Researcher: The target is a putative HD-superfamily hydrolase from Eubacteriales.

Target sequence: MGKYSPEEMKKAFIMILAAVERPGITDLLGWLETTDFYTAPASTKYHGAYKGGLLEHSLNVYERLLKLAAGYDLDSIAIVGLLHDLCKAEFYKESTRNQKDEQGKWQQVPCYTFNDQFPAGHGEKSVMLIMRFIRLTDEEIMAINWHMGGFDIRAHGYGLQEAWGKYPLAVMAHIADLEATWLDETGVKK

Starting nanobody: QVQLQESGGGLVQPGGSLRLSCAASGFLRLTLFSSWVRQAPGEGREWVSRIKTIDDSTYYADSVKGRFTIARDNVKNTLYLLMDSLKSDDTAVYYCARSYSSSPSLEALDYWGQGTQVTVSS

Predicted complex (target, then binder):
Amino acid sequence: MGKYSPEEMKKAFIMILAAVERPGITDLLGWLETTDFYTAPASTKYHGAYKGGLLEHSLNVYERLLKLAAGYDLDSIAIVGLLHDLCKAEFYKESTRNQKDEQGKWQQVPCYTFNDQFPAGHGEKSVMLIMRFIRLTDEEIMAINWHMGGFDIRAHGYGLQEAWGKYPLAVMAHIADLEATWLDETGVKK
Amino acid sequence: QVQLQESGGGLVQPGGSLRLSCAASGFLRLTLFSSWVRQAPGEGREWVSRIKTIDDSTYYADSVKGRFTIARDNVKNTLYLLMDSLKSDDTAVYYCARSYSSSPSLEALDYWGQGTQVTVSS
């Protein structure tokens, strides 16, 4: 999956979303251009901790979800796959940290830290941001809201289990996120 | 850089067969439809066949049904057109094309190859 250039990834993302038949999709695409979405990392330290990691991760999840959710509405697959991590736009900033070199001398190295410009959560934040522009179905909302599955800090309540019992797309979105992270984005296997 | 590359065209006698191939760049695997379109000398472009990426469902123009077969190899990111029982009317430049849209129109095709010549001549 890491074979794409940043320009190719951005073009694919825009072309897929532009094909979505939802009023407001053009406004959403316009808003994304004002954010760091296309250059943001996917995390601070692990997979996708580099420029464009968020965009790459979003495309990987979309590809996995296409396979998992065969028979679902294609617009739902695109929305859920490409936009589930929108919460990470305007969320990180470039910084530095101190690290000792092999001689024990301190030096500054680049890293990412948190600077959340809309601290409304994770999956729920993504839903809020998307719904500024387009209407979502209940199943799309649940798939995005709960995409972290058991890693969600809210997972100890009834909400996750109720959502997974009612909305298969929410299960599939979590599976696609895990597959993208561990099968497509780590260099360790496959 | 080249994103779609056709091969397999050539000269063939009526009743003959050809297999066209179209290799695609990696990111084009995300397109929803893969299509073959042809253009005869002095004519407009005519869609020939397409295949839906999700479920491999196929569509054929009436002029080629029963004679042409579209297929794809997802691992190699390659599209094929097997052409049997070729007629002189099949003489054209054949293009592969890809679309992110579900629209059946030629205007919705986002990416095009350079084309390969097929000539059916006695």

Modeller: Every structure and every effect on binding here is computed rather than measured, reflecting how a prediction model judges the interface.

Researcher: Numbering sequentially along each chain, the first step is L30->F in the binder's CDR1. What happens?

Modeller: It outperforms the starting design in silico and becomes the reference. L30 rests against target I16 and E63; F30 keeps E63 and trades I16 for A12 and L59. The larger ring probably fills this mostly nonpolar helical surface better.

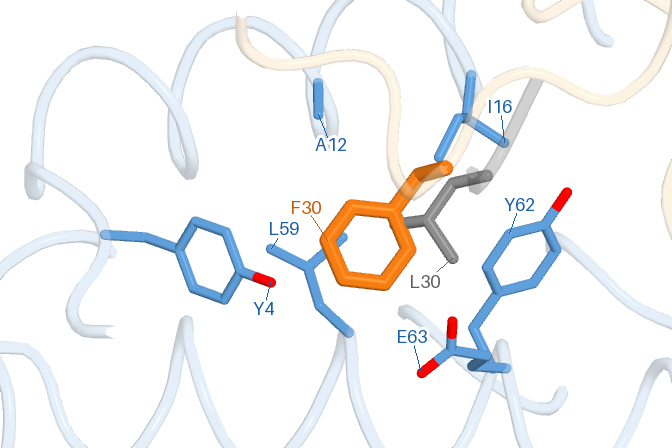
L30->F near target A12, I16, L59 and E63, with the old side chain gray, the new one orange and target residues blue. Throughout, dashed lines are the polar contacts of just the one model drawn; the discussion ignores those that don't recur across predictions.

Researcher: What about R29->N next door?

Modeller: In silico it underperforms by a wide margin. R29 touches target M1 and Y4, hydrogen-bonds to N60 and forms a salt bridge with E63. The variant cannot be placed reliably, but short, neutral asparagine could not keep that bridge.

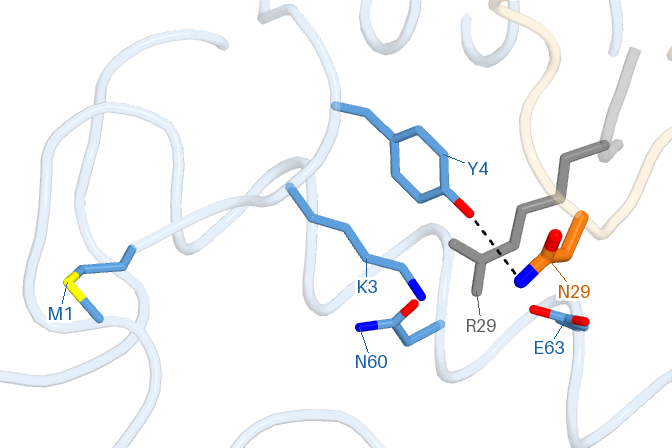
R29->N beside target M1, Y4, N60 and E63.

Researcher: And L32->V, I54->V and S101->L together?

Modeller: The trio underperforms in silico. Binder position 32 loosens against target L66, while 54, in CDR2, keeps L66 but loses K67. In CDR3, L101 settles onto target A19. The smaller valines may cost more packing than leucine adds.

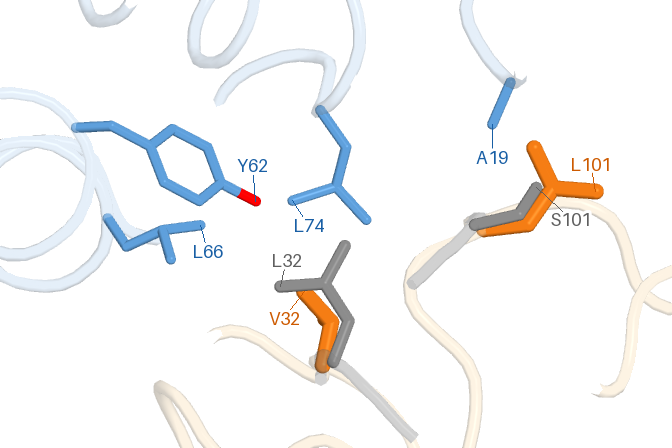
S101->L and L32->V with target A19, Y62, L66 and L74.

Researcher: How does F27->H fare?

Modeller: It underperforms the reference in silico. F27, in CDR1, lies against target Y4 and E8, whereas histidine keeps only E8. Binder D110 also leaves target M15. A smaller, more polar ring seems a poorer partner for Y4.

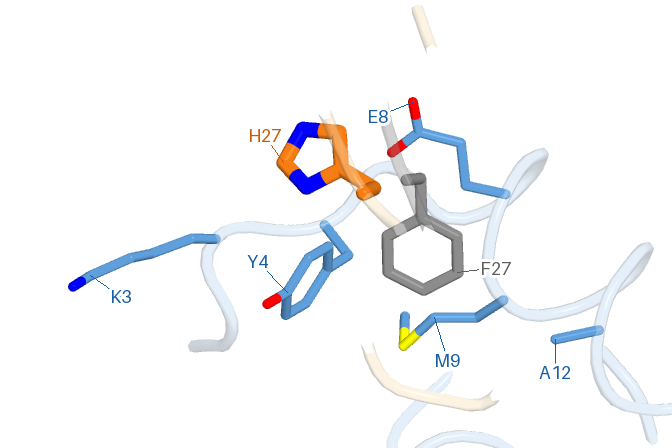
F27->H next to target Y4 and E8.

Researcher: Next come F30->S, L32->M and I54->A.

Modeller: Together they underperform heavily in silico. The original residues cover target A12, L59, E63, L66 and K67. No trustworthy placement emerges for the variant, so lost hydrophobic bulk at 30 and 54 is only a plausible cause.

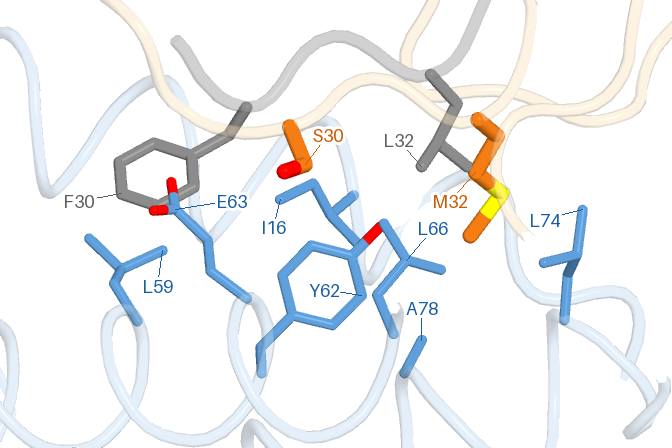
F30->S and L32->M among target L59, Y62, E63 and L66.

Researcher: What does I54->F do alone?

Modeller: It roughly ties in silico, so the reference stays. Phenylalanine keeps isoleucine's contacts with target L66 and K67 and adds E63, without evident benefit.

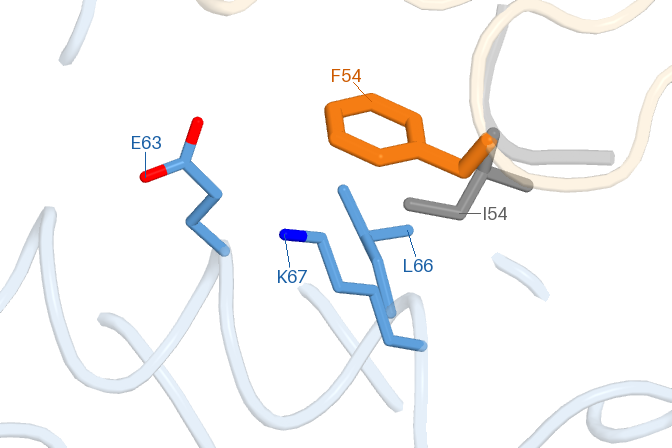
I54->F against target E63, L66 and K67.

Researcher: And I54->F combined with R29->K and S103->R?

Modeller: That outperforms in silico, and all three swaps enter the reference. Where S103 in CDR3 only grazes target E21, the long, positive arginine forms a salt bridge with it. K29 retains target Y4 and the E63 bridge but drops M1 and N60, and F54 meets target E63 and L66. The new charge pair is an appealing explanation, though this step does not isolate it.

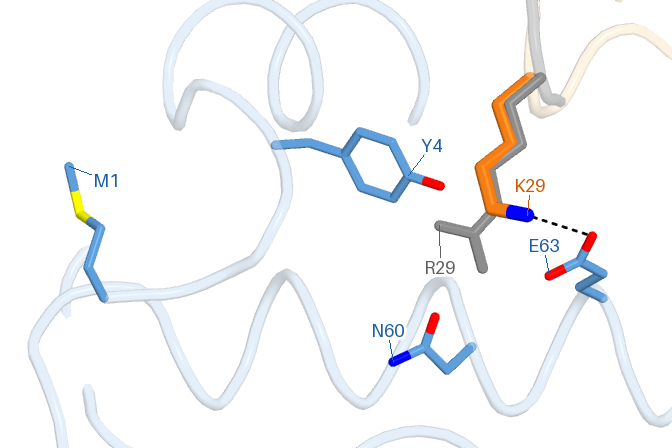
R29->K with target M1, Y4, N60 and E63.

Researcher: What follows from F30->G?

Modeller: It underperforms severely in silico. The ring's packing against target A12, L59 and E63 gives way to a backbone hydrogen bond with E63. Binder F27 and K29 pick up contacts, apparently too little to replace a hydrophobic side chain.

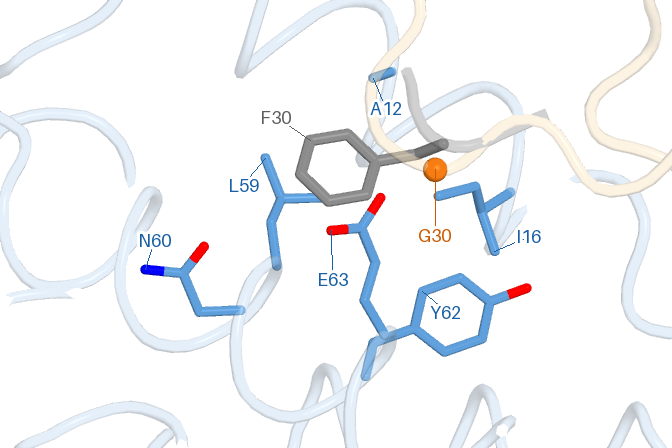
F30->G facing target A12, L59 and E63.

Researcher: And K29->L?

Modeller: In silico, leucine greatly underperforms lysine. Both touch target Y4, but the salt bridge to E63 disappears, suggesting that positive charge matters here.

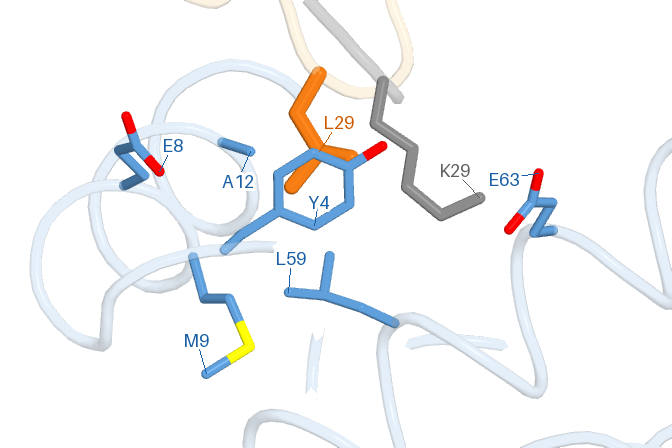
K29->L near target Y4 and E63.

Researcher: The next step pairs K52->R with S57->K, both in CDR2.

Modeller: The pair outperforms in silico and is carried forward. Neither original residue has a consistent target contact; afterwards R52 just brushes target A70 and K57 still has none. The contacts do not explain the gain.

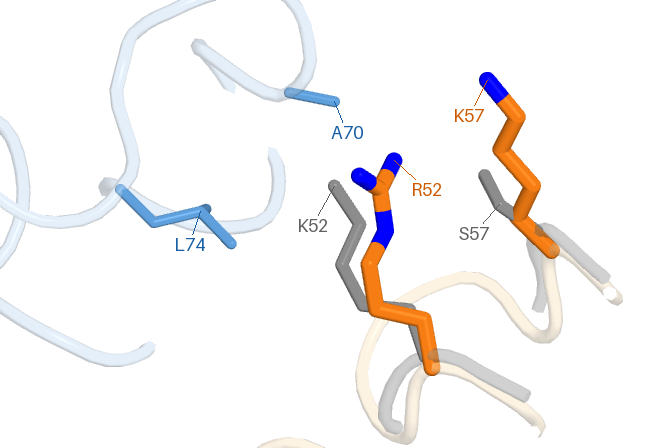
K52->R and S57->K with target A70 and L74.

Researcher: How about F27->Y with R52->S?

Modeller: This underperforms the new reference in silico. Position 27 keeps target E8 but exchanges Y4 for M9, and serine gives up the faint touch on target A70. Losing Y4 echoes the histidine result, though either swap could be responsible.

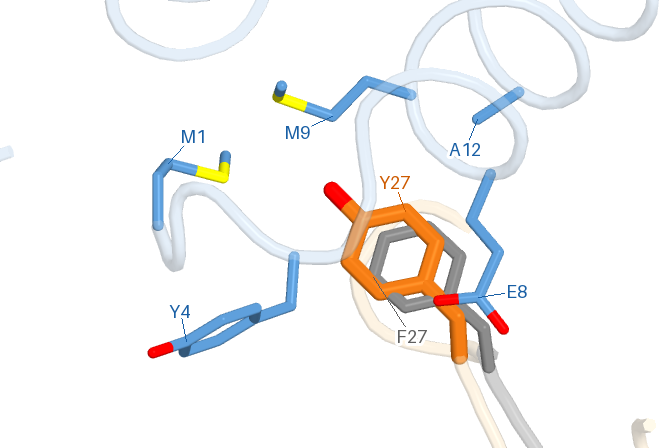
F27->Y beside target Y4, E8 and M9.

Researcher: What of K29->N, F30->L and F54->I?

Modeller: In silico they underperform sharply. N29 offers target E63 a hydrogen bond in place of a salt bridge. L30 loses target A12 while gaining I16 and Y62. F54, which in this reference covers target L66, A70 and L74, becomes an isoleucine with no lasting contact. Lost charge and lost aromatic packing may both contribute.

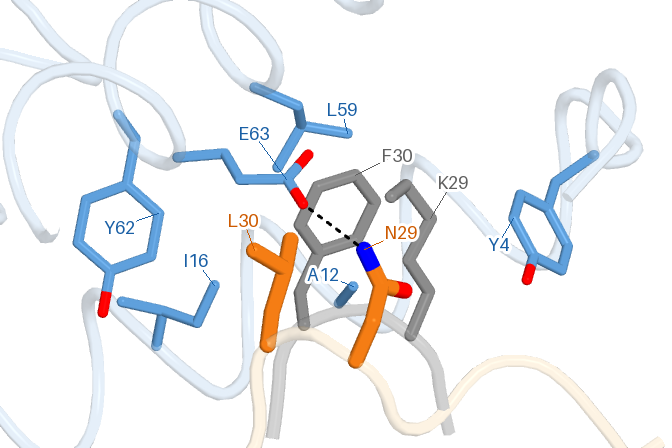
F30->L and K29->N around target A12, I16, L59, Y62 and E63.

Researcher: And S101->F plus S102->T in CDR3?

Modeller: They underperform in silico. F101 presses on target A19, which serine hardly reaches, and T102 keeps target L74 while adding a hydrogen bond to D75. These added contacts leave the decline unexplained.

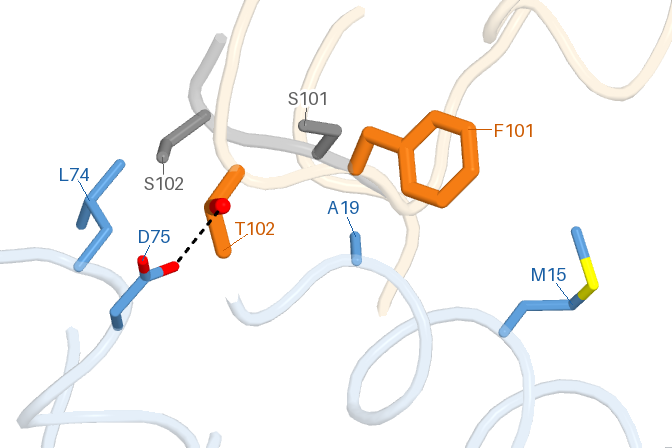
S101->F and S102->T with target A19, L74 and D75.

Researcher: Next is L32->I with R52->K.

Modeller: This variant also underperforms in silico. Leucine sits against target L66, whereas isoleucine only skims Y62, L66 and L74, perhaps because it branches closer to the backbone. K52 also loses the light contact with target A70, so the cause is uncertain.

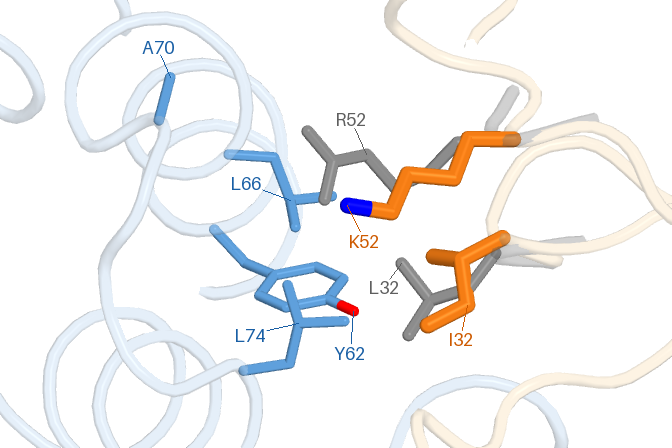
L32->I and R52->K near target Y62, L66, A70 and L74.

Researcher: What do K29->Y, F54->I and Y111->I give?

Modeller: A design that underperforms drastically in silico and has no dependable placement. Tyrosine cannot reproduce K29's bridge to target E63, and F54's packing around target L66 is at risk. Binder Y111, in CDR3, only grazes target K11 beforehand, and its share is unknown.

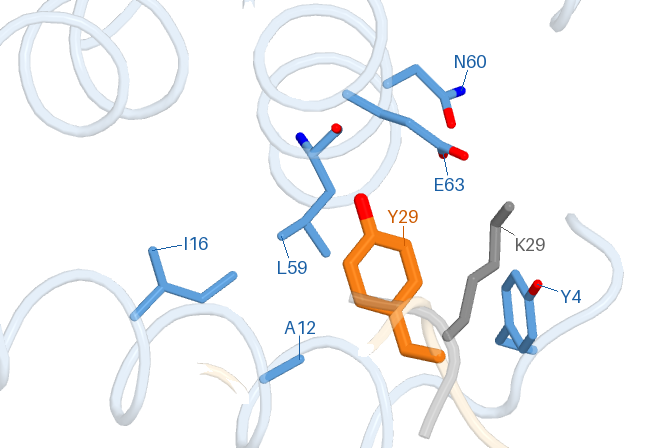
K29->Y with target Y4, L59, N60 and E63.

Researcher: And T31->L in CDR1?

Modeller: In silico it is about level with the reference, and it is not kept. Neither side chain engages the target consistently, which may be why the swap matters little.

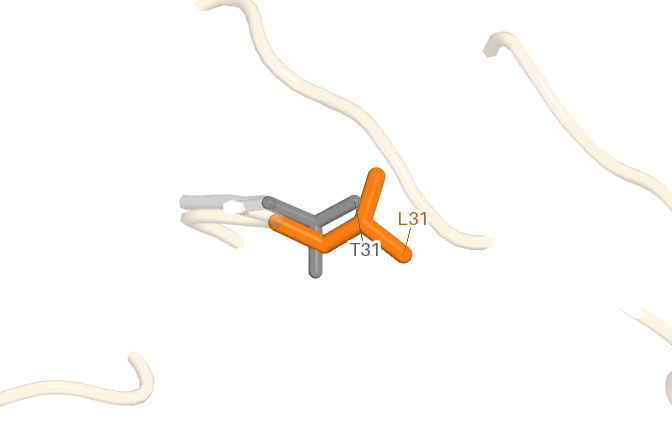
T31->L, with no target residue close enough to draw.

Researcher: How do R52->G and S101->M do?

Modeller: They underperform by a long way in silico. M101 gains packing on target A19, but glycine loses the slight contact with target A70, and binder F54 shifts from target L74 to E63. Glycine might loosen CDR2, though the two effects are not separated.

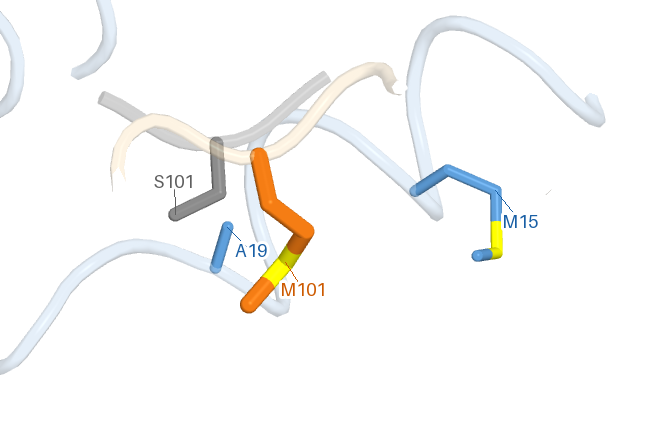
S101->M beside target M15 and A19.

Researcher: And R52->M with R103->L?

Modeller: The combination strongly underperforms in silico. Position 52 goes from brushing target A70 to lying against L74. L103 still touches target E21 but cannot pair with its charge. That fits a role for the salt bridge without proving it.

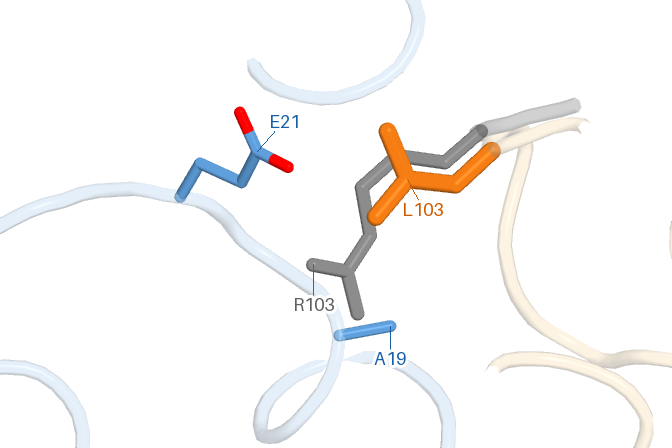
R103->L next to target A19 and E21.

Researcher: Which design is best overall?

Modeller: The one carrying R29->K, L30->F, K52->R, I54->F, S57->K and S103->R. It far outperforms the start in silico, and its predicted interface is moderately confident.

Final sequence: QVQLQESGGGLVQPGGSLRLSCAASGFLKFTLFSSWVRQAPGEGREWVSRIRTFDDKTYYADSVKGRFTIARDNVKNTLYLLMDSLKSDDTAVYYCARSYSSRPSLEALDYWGQGTQVTVSS

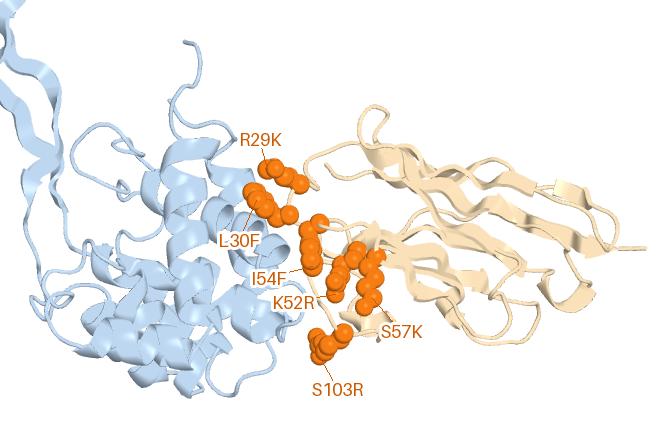
The whole final complex, with the target pale blue, the binder pale orange and side chains that differ from the start as orange spheres.

Researcher: So what does this target want from a binder?

Modeller: The predictions favor hydrophobic packing on its helices, with positive side chains reaching its glutamates. Single swaps give the clearest evidence, all in CDR1: phenylalanine at 27 against target Y4 and E8, lysine or arginine at 29 for target E63, and phenylalanine at 30 over target A12 and L59.

Combined swaps more tentatively favor binder L32 on target L66, F54 across target L66, A70 and L74, and R103 paired with target E21. Binder R52 and K57 help as a pair, for unclear reasons. In CDR3, S102 meets target L74, Y100 covers target A12, M15 and I16, and D110 touches M15, though no step varies those last two binder residues.

The predictions argue against removing the charge at 29 or shrinking 30. Every design that enlarges 101 or replaces L32 or R52 also underperforms in silico, always alongside other swaps, and an extra contact alone does not promise better predicted binding.